Fitting a helical minibinder to an HPt domain

A patch of protein that mixes greasy side chains with acidic ones poses a chemical problem. A partner has to cover the hydrocarbon without stranding a charge away from water. Our site, on the HPt domain-containing protein from Oceanidesulfovibrio marinus, was such a patch, formed mostly by helices.

The target sequence was: MGCMQEVPGNGTSESVSVEIASAIGKDVLLERFGGDETTMKDVVSLFIDVVGEERKTIAEQIASRSDKDGCAKRVHNLASSVSPFGLSTLSRRCIHIESALLRGDWEQAQDGFEEIDFHLGKLIGALLDIGTD

The starting binder, 74 residues long, was: MLEKLEALLFRIDLFKRRIKSRGFDLEEFDEIAEDLLAAIKKLEEEPDEEGEEELEELVEEFDAFVAEFEKKNQ

Predicted structure:
């Protein structure tokens, strides 16, 4: 039996996972809100609710290839929603998906969003853990 | 680190999207949001005590609206 291979450090998906893990520790997140725990919890609760619904709508619109401009606007809103948490790589990925949608490239948008949606699910799960503390 | 006003802007934006997605009357909230955004912009450009007091009153109105909305949507 050969050496165990390390998990591949392949590209941008792994870097987004590391970015999320670094950004959402409770102490890190609280510091981002200037120590204002009430505001932090209010924003986190809203983010979970809003983004949880928007990602479902985007997934449906991409799968049905419907409402290209509305879908692009929703993806733009996602980029704006993750940026305040310091998730610049994730935000940039959202912008690339928005650009693909505006060009009518549904296949590129679908591929990009499948990856982003995985990360959004992880982000929401982590934020839920902070909210139950 | 988010500035206090930036965090408020983010909270306003998220709540507006929540209302819109649930089909509630945006017109009433749009008026509250417009007043809040104007007060924030004024305070960013020319900070003063009068502006901070005005913003505090508008934030109370916003919080009351949010509380009523949450009550309706248990």
């Amino acid at each position: 039996m050969g050496c165990m291979q390390e998990v591949p450090g392949n590209g941008t998906s792994e870097s987004v996972s590391v970015e999320i893990a670094s950004a959402i520790g409770k102490d890190v997140l609280l510091e981002r809100f200037g120590g204002d725990e009430t505001t932090m919890k209010d924003v986190v609760s809203l983010f979970i609710d809003v983004v949880g619904e928007e990602r479902k709508t985007i997934a449906e619109q991409i799968a049905s290839r419907s409402d290209k401009d509305g879908c692009a606007k929703r993806v733009h809103n996602l980029a704006s929603s993750v940026s305040p948490f310091g998730l610049s790589t994730l935000s940039r990925r959202c912008i690339h998906i928005e650009s693909a949608l505006l060009r009518g490239d549904w296949e590129q948008a679908q591929d990009g969003f499948e990856e982003i949606d995985f990360h959004l699910g992880k982000l929401i799960g982590a934020l839920l853990d902070i909210g139950t503390d | 680190m988010l500035e206090k006003l930036e965090a408020l802007l983010f909270r306003i934006d998220l709540f507006k999207r929540r209302i819109k997605s649930r089909g509630f009357d945006l017109e009433e909230f749009d008026e509250i949001a417009e007043d809040l955004l104007a007060a924030i912009k004024k305070l960013e450009e020319e900070p003063d005590e009068e502006g901070e007091e005005e913003l505090e009153e508008l934030v109370e109105e916003f919080d009351a609206f949010v509380a009523e909305f949450e009550k309706k949507n248990q």

Every structure and outcome here came from computation, and none was measured. Each mutant was built on the best design so far, the template, and compared with it. Changes were always to the binder, and lay in its first helix unless noted.

We began with R17M. The arginine lay against target V50 and N77, formed a salt bridge with E54 and hydrogen-bonded to S81. Predicted affinity was much lower, and no reliable pose emerged. Methionine has neither the charge nor the hydrogen-bond donors of arginine, which may have mattered in this setting.

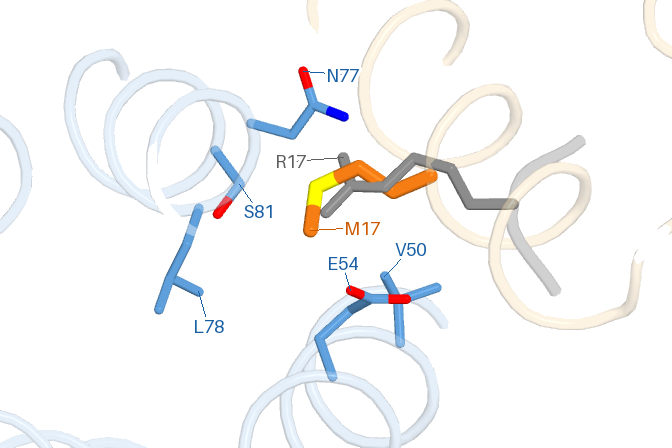
R17M near target V50, E54, N77 and S81, with the old side chain gray, the new one orange and target residues blue. Only one of the repeated predictions is pictured each time, with dashes for its possible hydrogen bonds; some don't hold up in repeat predictions, and the text doesn't count them.

Next came F10N/R11E. Binder F10 rested on target V43, S81, P84 and F85, while R11 paired with D42 and touched V43. This mutant was predicted to bind far more weakly, and could not be placed with confidence. Losing a hydrophobic ring and putting an acid beside an aspartate were both plausible causes.

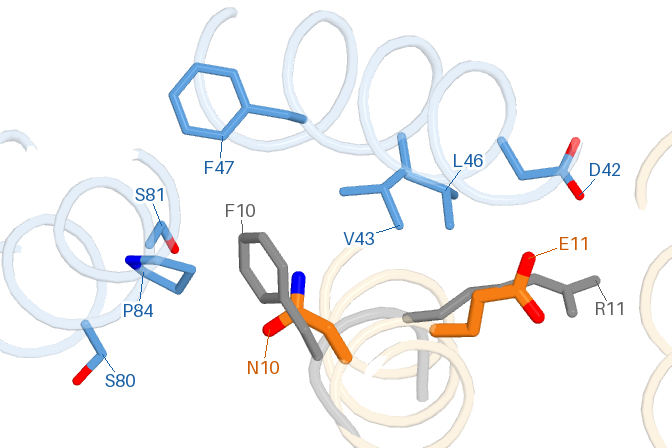
F10N/R11E laid onto the earlier design's pose, with target D42, V43, S81 and P84.

L2V/A7Q altered the start of the binder. L2 made a backbone hydrogen bond with target R32 and touched F33 and P84, and A7 also met F33. The pair was expected to reduce affinity sharply, and the pose became uncertain. Glutamine may have been too large for the space beside that ring, though the valine could also have contributed.

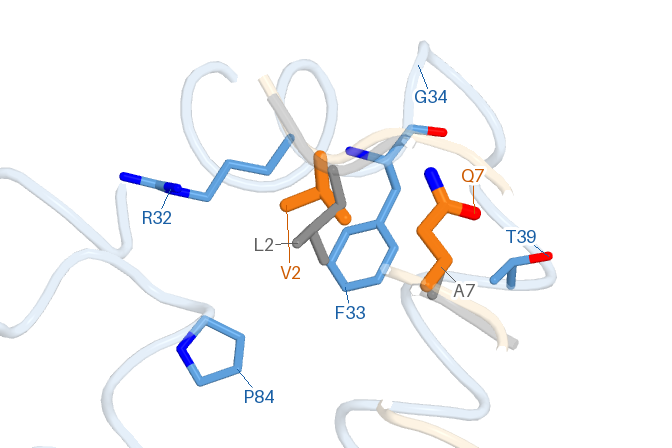
L2V/A7Q beside target R32, F33 and P84.

F10R changed only the ring that sat among target V43, S81, P84 and F85. It was far inferior by the score, with no trustworthy pose. Burying a charge on that largely nonpolar surface was presumably too costly.

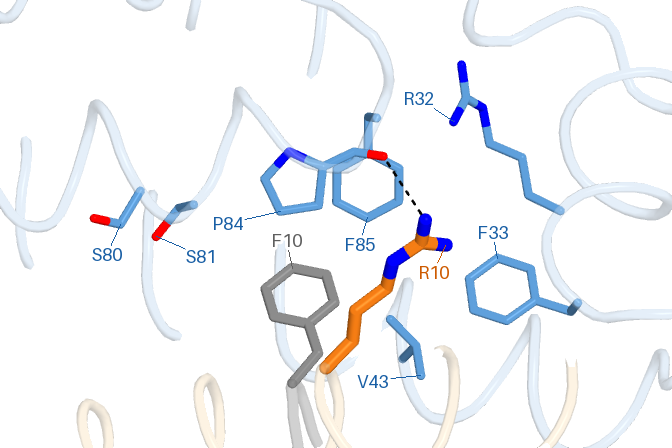
F10R with target V43, S81, P84 and F85.

In K20E/S21Q, binder K20 had been close to the like charge of target K73, and S21 had no steady contact. Predicted affinity was higher, and this became the template. Q21 hydrogen-bonded to the backbone of target V50 and lay against V50 and E53. E20 had no lasting partner, and binder R11 lost its salt bridge to target D42. Relief of repulsion, the longer reach of glutamine, or both could explain the gain.

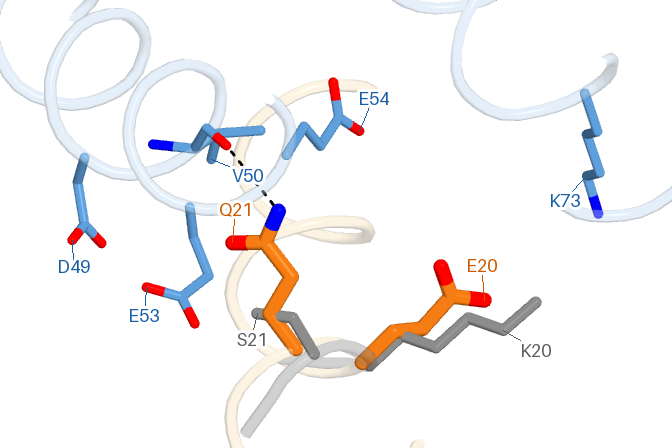
K20E/S21Q near target V50, E53 and K73.

L14Y/R18K followed. Binder L14 nestled against target L46, F47 and V50, and R18 touched L46 and paired with D49. The mutant was predicted to bind much more weakly. K18 kept the salt bridge, while Y14 left V50, reached V43 and hydrogen-bonded to the backbone of S81. Binder F10 lost its hold on target V43, S81 and F85, suggesting that the bulky tyrosine had crowded it out.

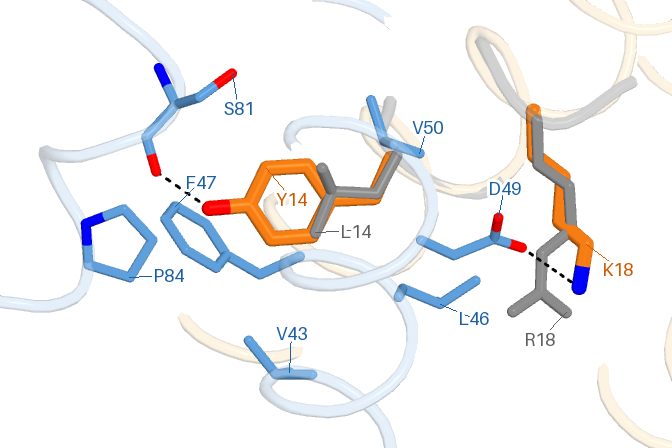
L14Y/R18K among target V43, L46, F47, D49 and S81.

E3Q/R17M combined a change at E3, which had no steady partner, with removal of the arginine that engaged target V50, E54, N77 and S81. Predicted affinity was about the same, and the template stayed. Q3 hydrogen-bonded to the backbone of target E31, and M17 lay on V50, E54 and N77. Binder E20 paired with target K73 and Q21 bonded to E54, although binder L14, F15 and R18 each lost some packing. The new polar contacts may have offset the losses.

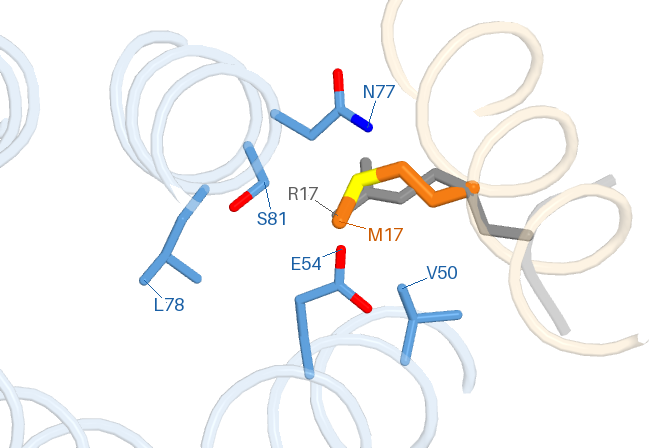
R17M with target V50, E54, N77 and S81.

E3W/F10Y replaced the same free glutamate and the ring resting on target V43, S81, P84 and F85. These changes were expected to reduce affinity. Yet W3 settled on target F33 and G34, and Y10 kept the ring's contacts and added a hydrogen bond to the backbone of S81. The contacts did not explain the loss, though burying a hydroxyl can cost more than its bond repays.

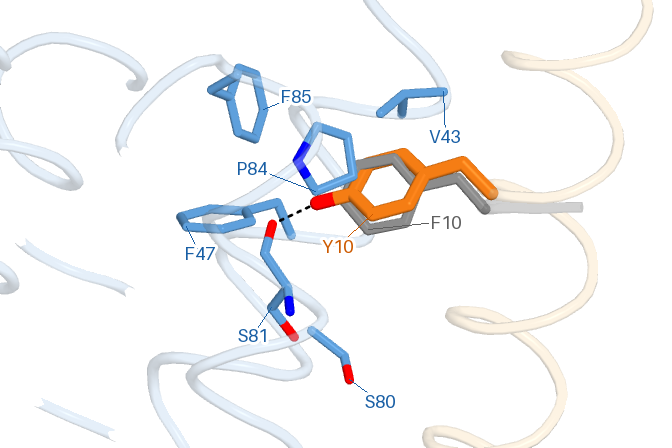
F10Y against target V43, S81, P84 and F85.

L2R/L8H replaced leucines that had no steady target contact in the current template. The mutant was superior by the score and became the new template. R2 still had no regular partner, and H8 only grazed target T39, so direct contacts offered little explanation. Added positive charge near an acidic target was one possibility.

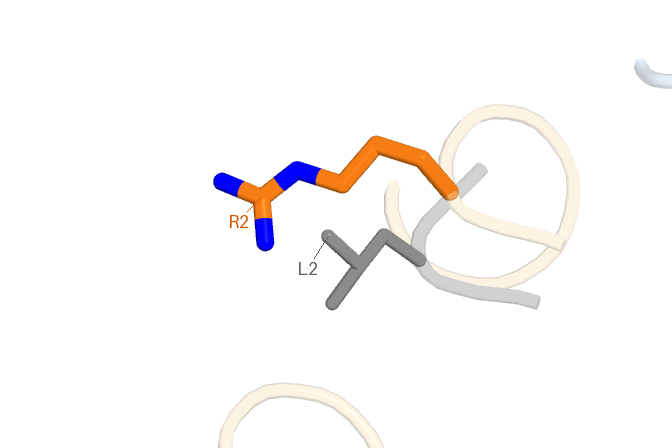
L2R, with no target residue close enough to be drawn.

In R11Q/L14F, binder R11 had been touching target V43, and L14 had been seated on L46, F47 and V50. Predicted affinity was far lower, and no dependable pose was found. As with tyrosine, an aromatic ring at position 14 may have been too bulky, but the lost charge at 11 could not be ruled out.

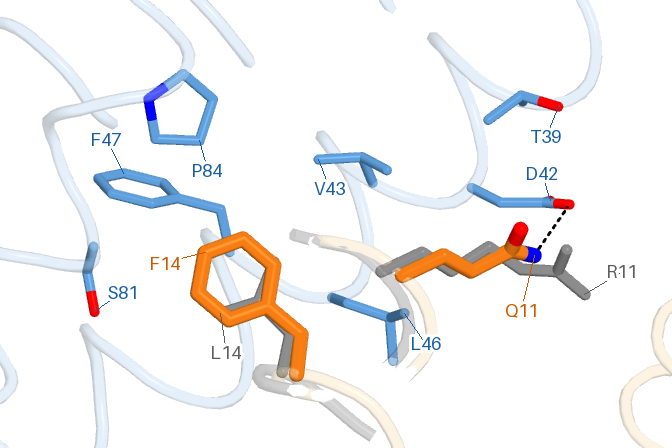
R11Q/L14F near target D42, V43, L46 and F47.

R17G removed the whole side chain that spanned target V50, E54, N77 and S81. It was expected to reduce affinity greatly, and left the binder without a convincing placement. Glycine offers no side-chain packing and tends to loosen a helix, and both effects probably counted.

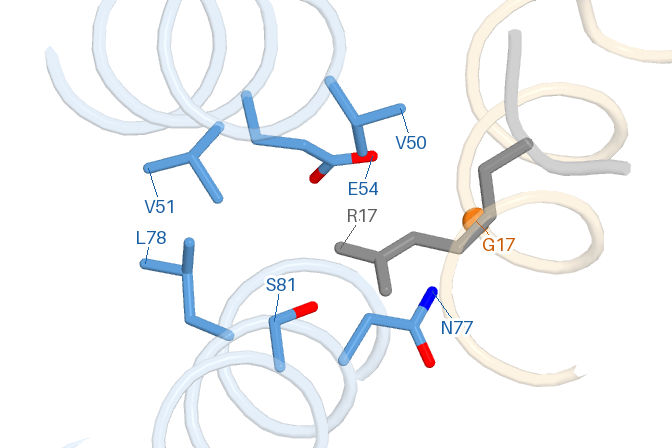
R17G beside target V50, E54, N77 and S81.

R17Q/K72A changed that same arginine along with a lysine in the binder's third helix that had no steady target contact. The mutant was predicted to bind more weakly. Q17 still touched target V50 and N77 and bonded to S81, while A72 stayed clear of the interface. The missing salt bridge to target E54 was the likeliest cause, even though binder Q21 now bonded to that glutamate.

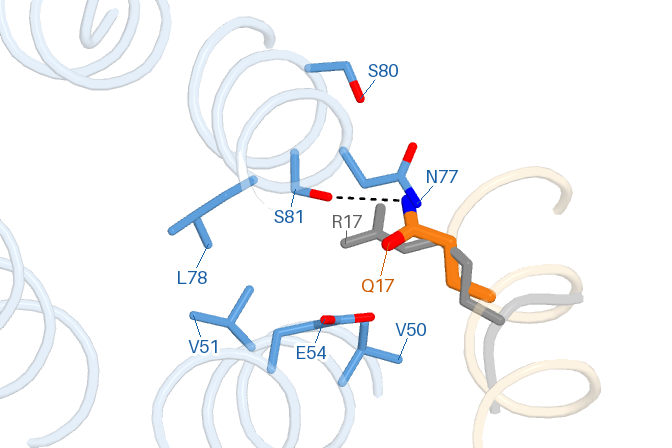
R17Q with target V50, E54, N77 and S81.

F10D/L14E put acids in place of the ring on target V43, S81, P84 and F85 and the leucine on L46, F47 and V50. Predicted affinity was much lower. The binder adopted a different pose, in which neither new residue held a steady contact. Carboxylates were presumably unwelcome on a hydrophobic patch bordered by acids.

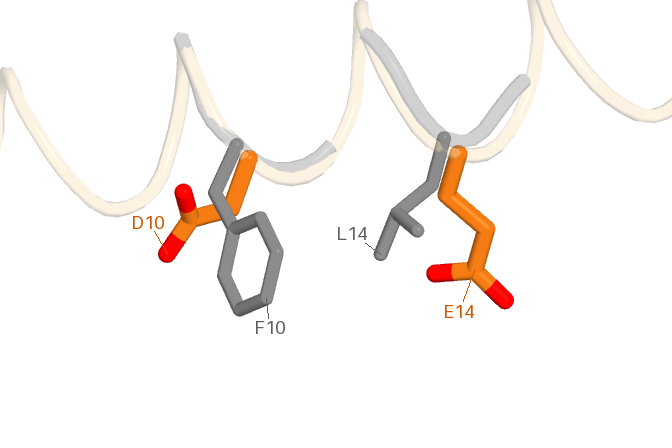
F10D/L14E with the old binder laid onto the new pose and no target residue close enough to be drawn.

For F15Y/R17M, binder F15 had leaned on target L46, and R17 had its usual partners, V50, E54, N77 and S81. This mutant was inferior by the score. Y15 stayed on L46, and M17 touched the arginine's partners without its salt bridge or hydrogen bond. Those polar losses may have mattered, though the added hydroxyl was not tested separately.

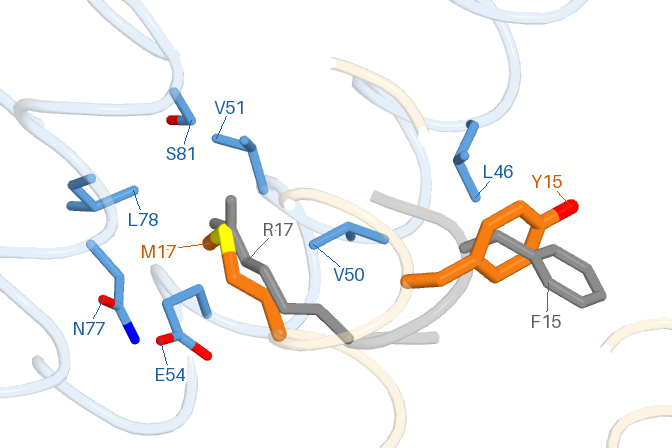
F15Y/R17M near target L46, V50, E54 and S81.

R11L/R17K replaced the arginine on target V43 and the one paired with E54. The mutant was predicted to bind far more weakly. L11 lay against target D42 and V43. K17 touched V50 and N77 and hydrogen-bonded to S80, S81 and the backbone of N77, but did not pair with E54. Positive charge alone seemed not to reproduce arginine's reach, and leucine beside an aspartate may have added a penalty.

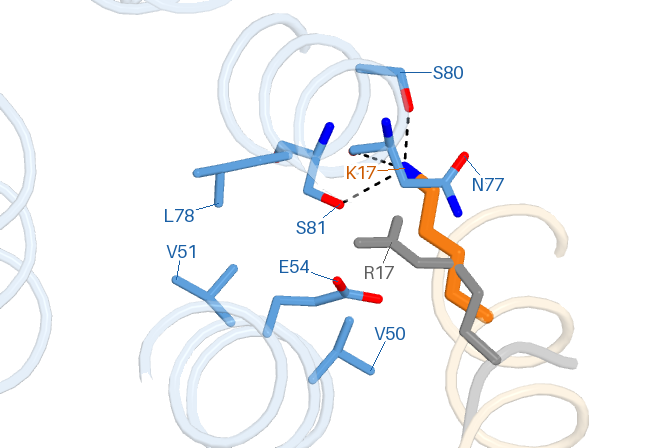
R17K among target V50, E54, N77, S80 and S81.

F10L/R17Q altered the ring on target V43, S81, P84 and F85, together with the arginine bridging to E54. Predicted affinity was lower. L10 kept V43, P84 and F85 but lost S81, and Q17 again held V50, N77 and S81 without the salt bridge. Either thinner packing or the lost charge could have been responsible.

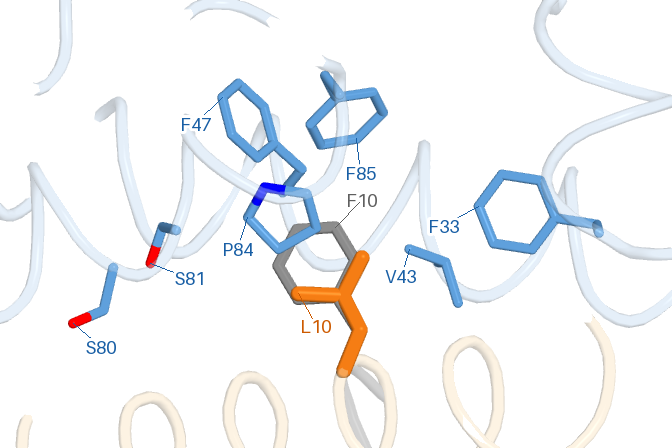
F10L with target V43, S81, P84 and F85.

R18K was then made alone, at an arginine that touched target L46 and paired with D49. It was expected to enhance affinity, and became the template. K18 kept the salt bridge and gave up L46, so no added contact at that position explained the gain. The slimmer side chain may have fitted more easily. The result also pointed to tyrosine as the likely trouble in L14Y/R18K.

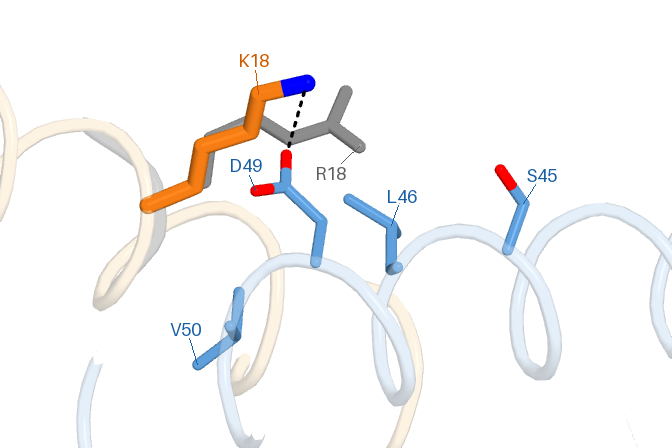
R18K beside target L46 and D49.

R17M/E34G changed the arginine on target V50, E54, N77 and S81, and a glutamate in the binder's second helix with no steady target contact. The mutant was predicted to bind more weakly. M17 held only V50 and N77, and binder G34 made no lasting contact. Binder R11 lost a salt bridge to target D42 that the template had regained, and L14 slipped off V50. Binder E20 and Q21 again found target K73 and E54, apparently without making up the difference, and glycine may also have weakened its helix.

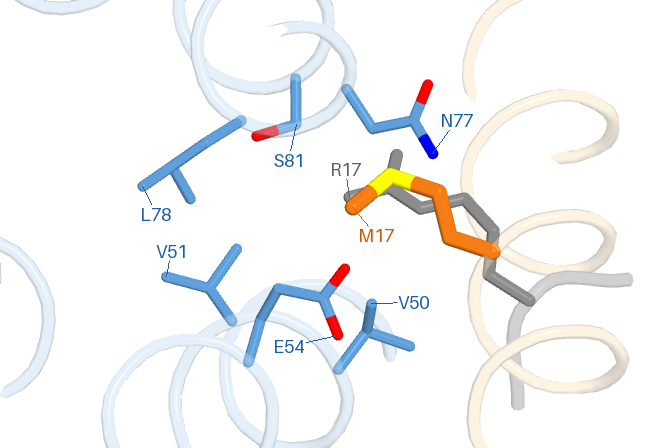
R17M near target V50, E54, N77 and S81.

In K4E/F10I, binder K4 had rested on target D36, and F10 on V43, S81, P84 and F85. The mutant was inferior by the score. E4 merely brushed target G34, and I10 retained only V43 and P84. Isoleucine probably covered the patch less well, and the reversed charge may have been repelled by D36.

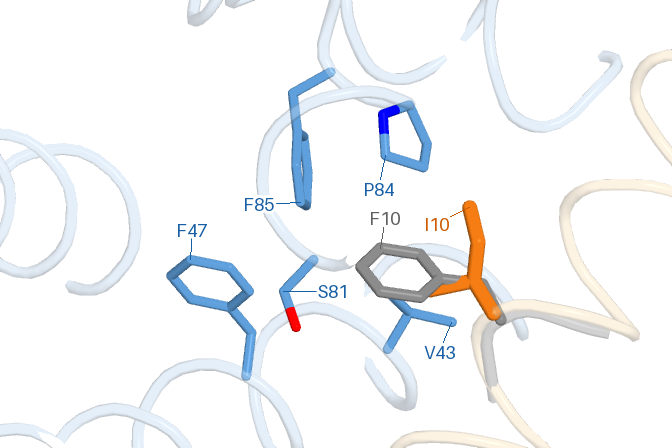
F10I with target V43, S81, P84 and F85.

The best design overall was the template produced by R18K, carrying L2R/L8H/R18K/K20E/S21Q. Its predicted affinity was far higher than that of the starting binder, and its interface was modelled with confidence.

Its sequence was: MREKLEAHLFRIDLFKRKIEQRGFDLEEFDEIAEDLLAAIKKLEEEPDEEGEEELEELVEEFDAFVAEFEKKNQ

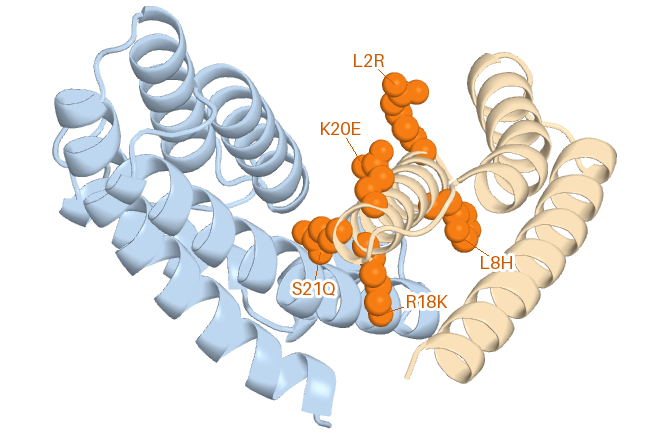
The final complex, with the target pale blue, the binder pale orange and side chains that differ from the start as orange spheres.

For this target, the predictions favored a helix with a hydrophobic center and polar, mostly basic flanks. At the center they favored binder F10 on target V43, S81, P84 and F85, and L14 on L46, F47 and V50, supported by a small A7 against F33 and by F15 against L46. Around it they favored binder R11 near target D42, R17 reaching E54 and S81, K18 and R22 paired with D49, and Q21 bonded to the backbone of V50, with glutamate rather than lysine at binder position 20, near target K73.

The predictions argued against charge at binder positions 10 and 14, aromatic bulk at 14 and smaller side chains at 10, although most of that evidence came from paired changes. They also argued for keeping both R11 and R17: every mutant that replaced R11 was far inferior by the score, and replacing R17 broke even only once, alongside E3Q.